A protein surface crowded with glutamate and lysine poses a chemical problem. Charged groups are comfortable in water, so a binder that covers them must make up for the water it displaces. The target here, an RCK N-terminal domain-containing protein from Fusobacterium, is rich in such residues, and the binder is a nanobody. All structures and binding outcomes described here are computed predictions, not measurements.

Target sequence: MQEKIKVLTIGDYKDSTLENYFKDNENIEFLELALNENTEKLNNKLSNRNVVFLRSNENNLEKLLEIGKALKEKEIITVTILEEKLVIENKEILEKSFNTIFPVTKKDNVENLLLELLKTIDNIVFGVCYINLD

Starting nanobody: QVQLVESGGGLVQPGRSLRLSCAASGYINKKHARAWYRQAPGKQRELVASIFRNGDILYADSVKGRFTISRDNGKNTVYLQMNSLKPEDTAVYYCNVLSREYWGQGTQVTVSS

The predicted pose of the binder on its target:
Amino acid sequence: MQEKIKVLTIGDYKDSTLENYFKDNENIEFLELALNENTEKLNNKLSNRNVVFLRSNENNLEKLLEIGKALKEKEIITVTILEEKLVIENKEILEKSFNTIFPVTKKDNVENLLLELLKTIDNIVFGVCYINLD
Amino acid sequence: QVQLVESGGGLVQPGRSLRLSCAASGYINKKHARAWYRQAPGKQRELVASIFRNGDILYADSVKGRFTISRDNGKNTVYLQMNSLKPEDTAVYYCNVLSREYWGQGTQVTVSS
């Protein structure tokens, strides 16, 4: 319950500085799922109170869709970031798997956008309230 | 290396049916999902139907109820049965694994009165 934001990595993801950036963050949890696993492994770690960012390399699109759909059917909010041409070509099937899809023009921008989104959500959801003084 | 060949396209009148075939050649793993895409003139290529390794099937809303995807594992072939064809179904149809890395020539479907 303390970590409302989950970043679920599917399969072998070559480079992720995100885990290092957020490793001591109390609001964001990083989870992993191997290509041969399904969402049952995560039943005790995910709920409909979570927002789950799913990531995978493009060679795992089928698994990304499978996992996204399974989580979305459990009313878990699912988000991903994909290269724009994949979004255009696969629009309707992606909508069955994801509540929100952020398109990027180049796949190299996926990690940078994810970093900025996580920083923004962390500040907005868990940010400081301002107190007005007379 | 997987090579996929589309066939079965043609010119038909509205309301008629066609059956497209996606035959695999070379090494193929029954574990790969297969999908049909289409590209109409001047439009982006779009997913039409997919059949996943576990047998799950998804259809684009524009074809649901009219098109049926199926798989014959004995022949390493995936089919798209297209019923009640409409002029807006006119496109080049492509078969691919859910990887988008390789595209064949496709097969032309033209629905015209």

Residues are numbered sequentially along each chain, not by an antibody scheme. Each variant is made from the best design so far, called the parent. The first parent is the starting nanobody, which cannot be placed on the target with confidence.

Q: Where does the variant with Ser50→Arg, Phe52→Tyr and Leu58→Tyr stand relative to the parent?

A: Behind it in predicted binding. These edits add a positive charge and polar rings to the CDR2 binding loop. Neither design has a reliable placement, so contacts cannot explain the drop.

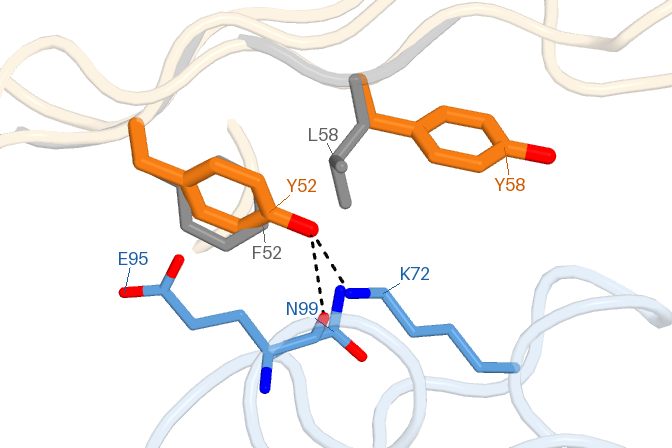
Phe52→Tyr and Leu58→Tyr near target Lys72, Glu95 and Asn99, with the parent laid onto the variant's pose; old side chains are gray, new ones orange and target residues blue. In every panel, a dashed line is a polar contact in that particular model; the discussion ignores those that don't recur across predictions.

Q: Do Ala33→Gly, Leu98→Tyr and Arg100→Thr improve or worsen binding?

A: They are predicted to worsen it. CDR1 loses a methyl group, while CDR3 gains a ring and loses a charge. The pose remains uncertain, and no single edit can be blamed.

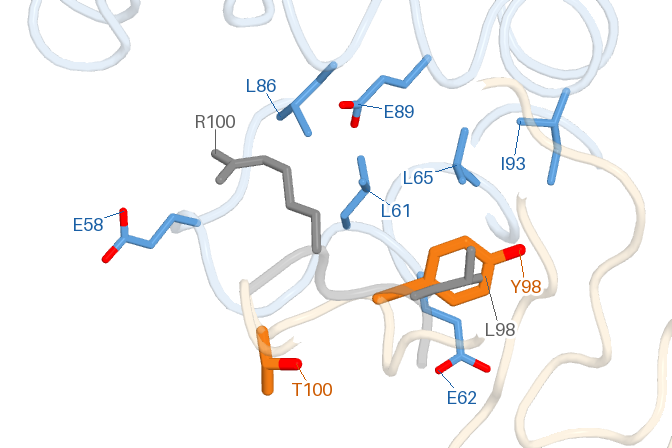
Leu98→Tyr and Arg100→Thr among target residues including Glu62, Leu65 and Leu86.

Q: Would the Arg100→Pro variant outcompete the parent?

A: No, it is expected to lose. Proline removes a charge and restricts the CDR3 backbone, but without a trustworthy pose the cause stays open.

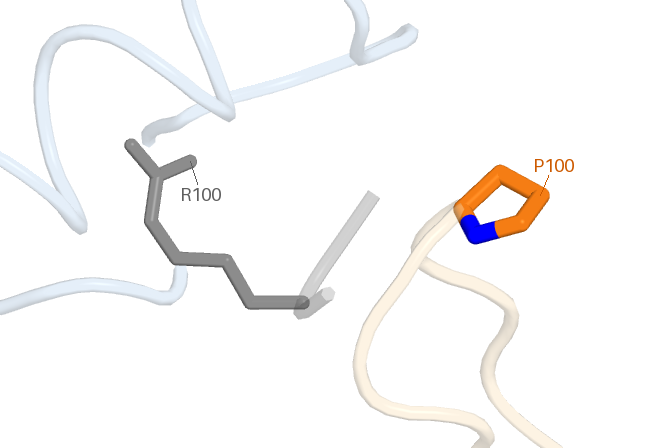
Arg100→Pro, with the parent laid onto the variant's pose and no target residue close enough to draw.

Q: How would you characterise the outcome of Ala33→Lys with Arg100→Glu?

A: Impaired binding, as modelled. CDR1 gains a positive charge and a CDR3 charge is reversed, again with no dependable contacts to interpret.

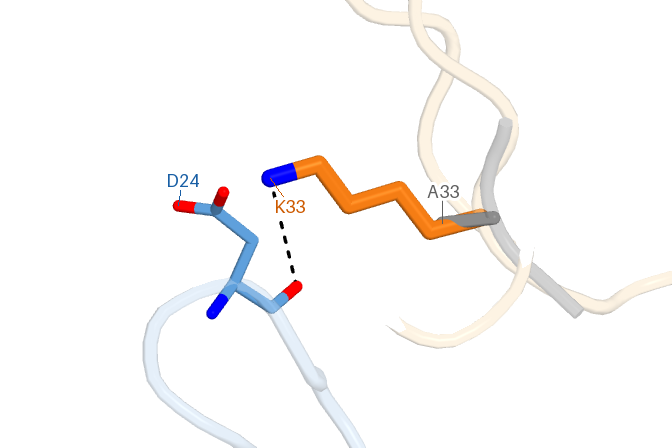
Ala33→Lys near target Asp24, with the parent laid onto the variant's pose.

Q: What happens to binding with His32→Asn and Arg100→Ile?

A: It is predicted to stay about the same. Contacts do emerge: Asn32 in CDR1 grazes target Glu62, while Ile100 rests against target Asn59 and Leu86 and shares a backbone hydrogen bond with Asn59. They bring no clear advantage, so the starting nanobody remains the parent.

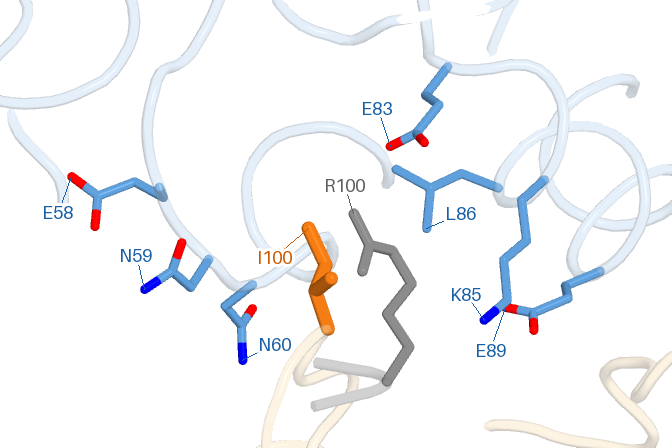
Arg100→Ile among target residues including Asn59, Glu83 and Leu86.

Q: Where does the Phe52→Met variant stand relative to the parent?

A: Far ahead in predicted binding. The nanobody now takes a defined position, with Met52 in CDR2 lightly touching Glu62 and Leu65 on a target helix. So slight a contact hardly explains so large a gain. Perhaps flexible methionine fits where a rigid ring obstructs docking. This variant becomes the parent.

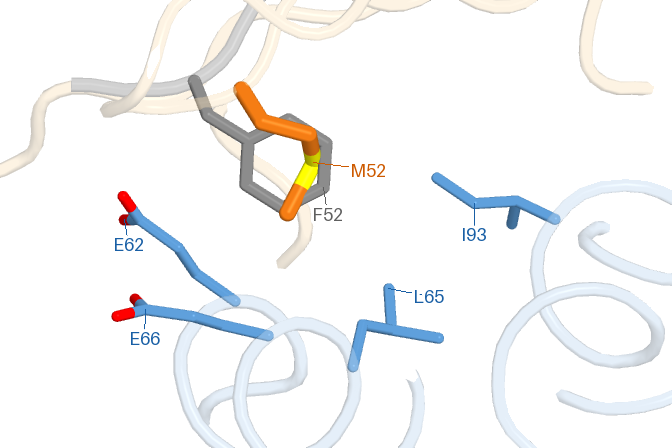
Phe52→Met beside target Glu62, Leu65, Glu66 and Ile93.

Q: Do Ala33→Gly, Leu98→Phe and Glu101→Asn improve or worsen binding?

A: They improve it in the prediction. In CDR3, Leu98 lies against target Glu62 and shares a backbone hydrogen bond with target Leu61. Phe98 lacks that bond but reaches target Leu65 and Ile93 as well as Glu62, plausibly burying more nonpolar surface. Gly33 gives up alanine's packing against Glu62 yet keeps the backbone hydrogen bond to it. Glu101 hydrogen-bonds to target Asn59, whereas Asn101 only brushes target Glu58.

Elsewhere, binder Arg53 settles against Glu62, while binder Leu47 loses its packing with Ile93, and binder Arg100 with target Asn59 and Leu86. The credit cannot be divided, and all three edits carry forward.

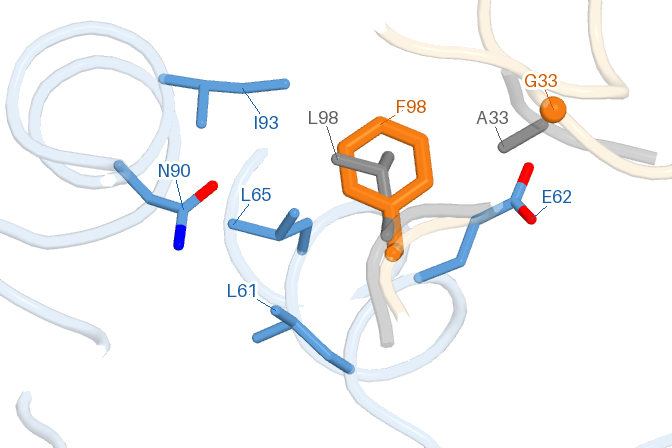
Leu98→Phe and Ala33→Gly with target Leu61, Glu62, Leu65, Asn90 and Ile93.

Q: Would the variant with Leu58→Phe and Arg100→Lys outcompete the parent?

A: Yes, it is expected to. Like leucine, Phe58 in CDR2 lies against target Glu92, Ile93 and Lys96, and its broader face may cover their nonpolar portions better. Lys100 keeps arginine's salt bridge to target Glu83, adds one to target Glu58 and touches target Leu86.

Binder Leu47 and Met52 also gain packing with target Ile93 and Leu65 respectively, although binder Arg53 loses a salt bridge to target Glu66. Either edit could drive the gain, and both are kept.

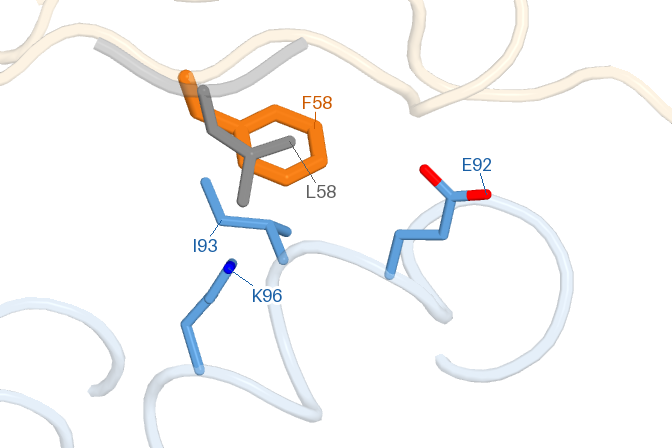
Leu58→Phe beside target Glu92, Ile93 and Lys96.

Q: How would you characterise the outcome of Phe58→Tyr with Phe98→Arg?

A: Severely impaired binding, as computed. In the parent, Phe58 covers target Glu92, Ile93 and Lys96, and Phe98 covers target Leu61, Glu62 and Leu65. The variant no longer docks convincingly. Burying arginine's charge beside leucines is a plausible cost, but tyrosine's hydroxyl may also contribute.

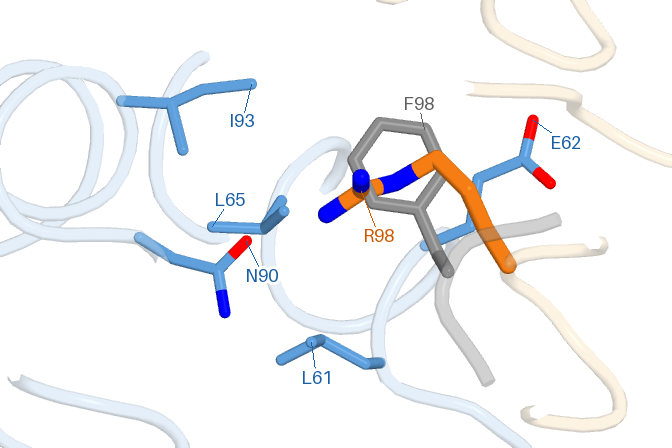
Phe98→Arg with target Leu61, Glu62, Leu65, Asn90 and Ile93.

Q: What happens to binding in the Lys100→His variant?

A: It is predicted to hold steady. Histidine gives up the salt bridges to target Glu58 and Glu83, stays against target Leu86, and gains packing and a hydrogen bond with target Glu89. The new contacts may compensate, or the exposed salt bridges may be worth little. The parent keeps Lys100.

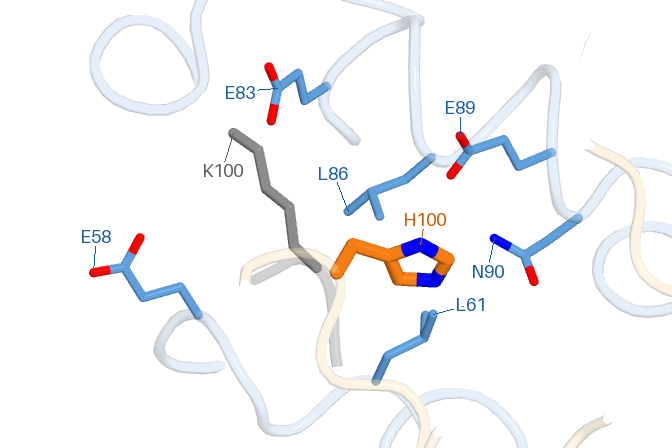
Lys100→His among target residues including Glu58, Glu83, Leu86 and Glu89.

Q: Where does the variant with Asp56→Glu, Phe58→Ile and Lys100→Met stand?

A: Far behind the parent in modelled binding. Glu56 in CDR2 preserves the salt bridge to target Lys69 and leans against that residue, but brings its negative charge near target Glu73. Ile58 holds target Ile93 and Lys96 but loses Glu92. Met100 forfeits lysine's salt bridges and finds no lasting partner. Any of these could hurt, and a restored salt bridge from binder Arg53 to target Glu66 does not rescue the variant.

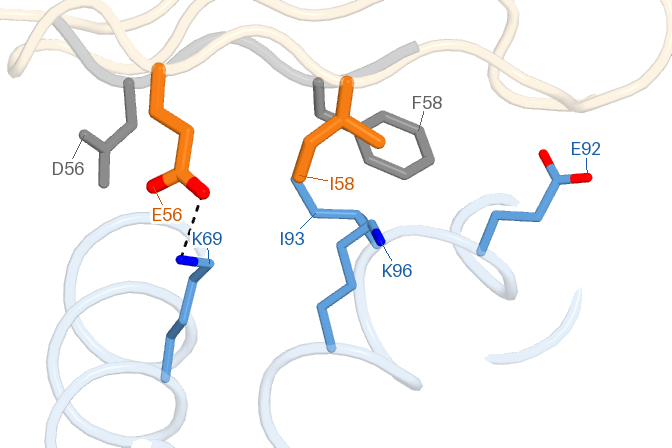
Phe58→Ile and Asp56→Glu with target Lys69, Glu92, Ile93 and Lys96.

Q: Does His32→Gly improve or worsen binding?

A: Neither; the prediction looks neutral. Both residues merely skim target Glu62, suggesting that this CDR1 side chain contributes little. Binder Arg53 no longer sits near the like charge of target Lys63, without evident benefit. His32 stays.

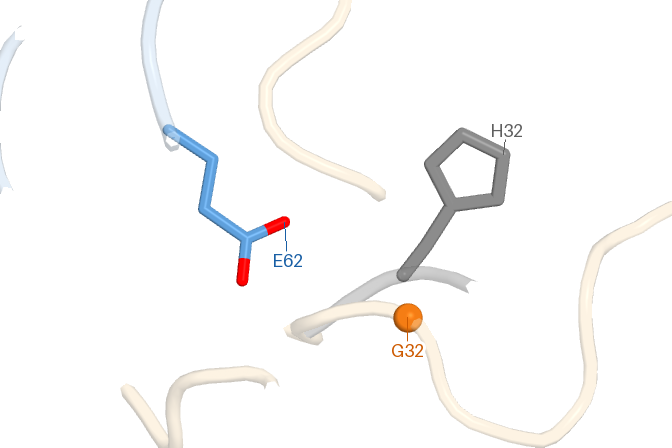
His32→Gly beside target Glu62.

Q: Would the variant with Met52→Arg, Arg53→Gly and Phe58→Met outcompete the parent?

A: No, it is expected to lose badly. In the parent, Met52 nestles against target Glu62 and Leu65, Arg53 makes a backbone hydrogen bond to Glu62, and Phe58 covers the patch around target Ile93. With these CDR2 residues replaced, no reliable pose remains, and their separate effects are unknown.

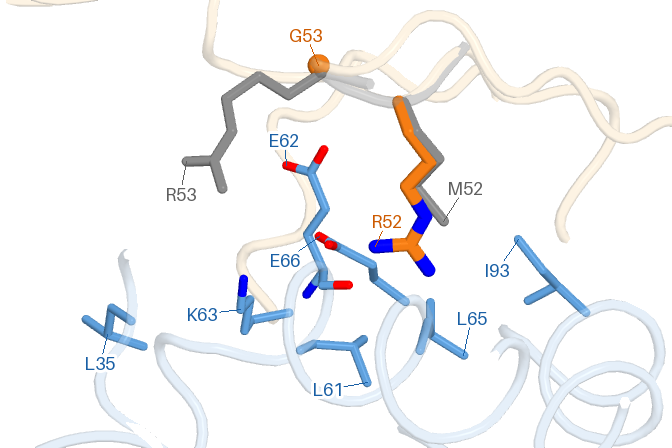
Met52→Arg and Arg53→Gly near target Glu62, Lys63, Leu65 and Glu66, with the variant laid onto the parent's pose.

Q: How would you characterise the outcome of Met52→Tyr?

A: Greatly impaired binding, by prediction. Tyrosine meets target Glu66 and Ile93 instead of Glu62 and Leu65, and binder Asp56 loses its salt bridge to target Lys69. Together with the poor showing of the original phenylalanine, this suggests that a bulky ring here keeps CDR2 from seating well.

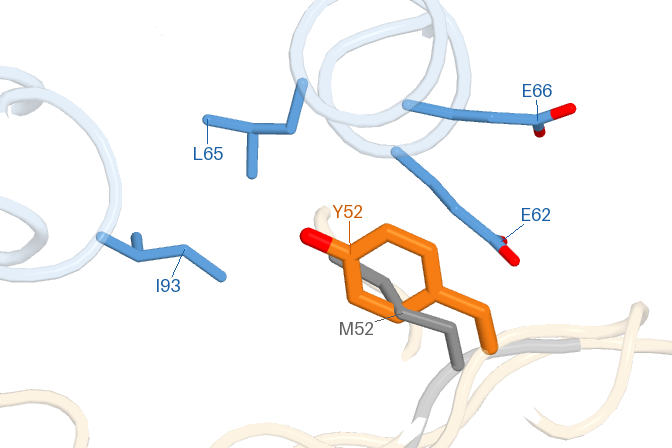
Met52→Tyr beside target Glu62, Leu65, Glu66 and Ile93.

Q: What happens to binding in the Asn101→Tyr variant?

A: Computed binding stays put. Asparagine's faint touch on target Glu58 becomes packing and a hydrogen bond, and binder Arg53 is no longer near target Lys63. The new bond may only repay the cost of displacing water. The edit is not kept.

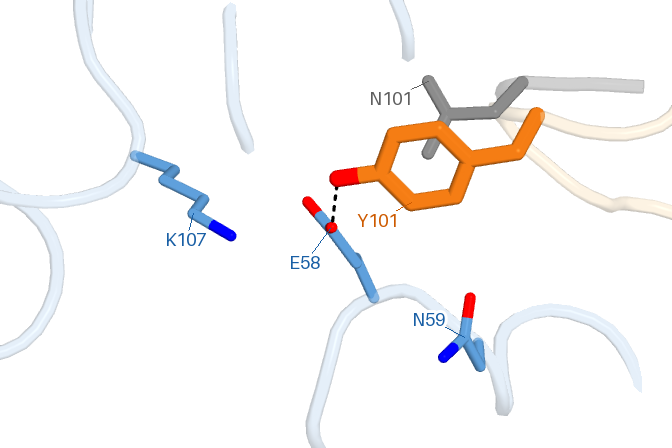
Asn101→Tyr with target Glu58, Asn59 and Lys107.

Q: Where does the Tyr59→His variant stand relative to the parent?

A: Level with it in predicted binding. Tyr59 in CDR2 scarcely reaches target Glu92, and histidine makes no consistent contact, so there is probably little to lose. The parent is unchanged.

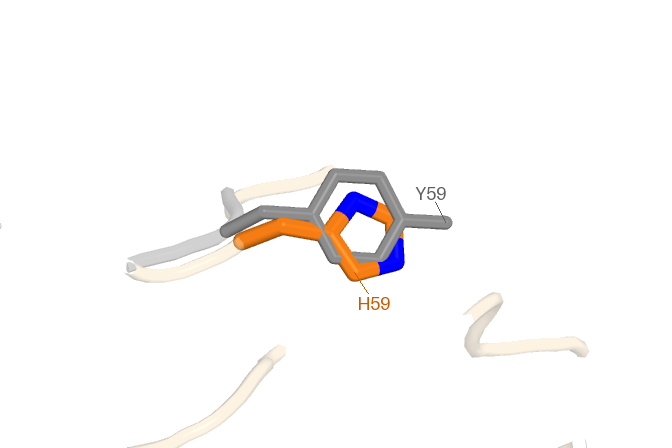
Tyr59→His, with no target residue close enough to draw.

The best design overall carries Ala33→Gly, Phe52→Met, Leu58→Phe, Leu98→Phe, Arg100→Lys and Glu101→Asn. It has a confidently modelled interface and is predicted to bind far better than the start.

Final sequence: QVQLVESGGGLVQPGRSLRLSCAASGYINKKHGRAWYRQAPGKQRELVASIMRNGDIFYADSVKGRFTISRDNGKNTVYLQMNSLKPEDTAVYYCNVFSKNYWGQGTQVTVSS

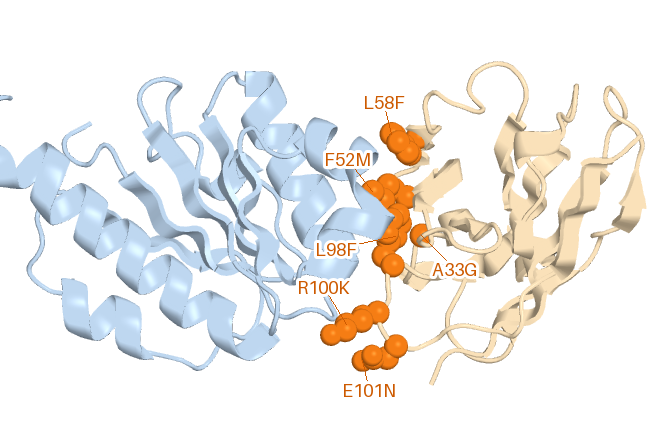
The whole final complex, with the target pale blue, the binder pale orange and side chains that differ from the start as orange spheres.

For this target, the predictions favor nonpolar side chains over its helical Leu61, Leu65 and Ile93, surrounded by polar contacts. The clearest preference is for flexible methionine at binder position 52. Phenylalanine is favored at binder positions 58 and 98, though neither is tested alone. Binder position 100 accepts lysine or histidine, each able to touch target Leu86 and engage nearby glutamate.

Around this core, the favored design pairs binder Asp56 with target Lys69 and makes backbone hydrogen bonds from binder Gly33 and Arg53 to target Glu62. Its framework residues Tyr37, Gln44, Arg45 and Leu47 meet the target stretch from Ile88 to Ile93, although no edit tests them. The edits tried singly at binder positions 32, 59 and 101 make little difference.

The predictions argue against an aromatic ring at binder position 52. Less certainly, because the evidence comes from combined edits, they also discourage arginine at 52 or 98, replacing Phe58, lengthening Asp56 toward target Glu73, and leaving position 100 without a polar partner.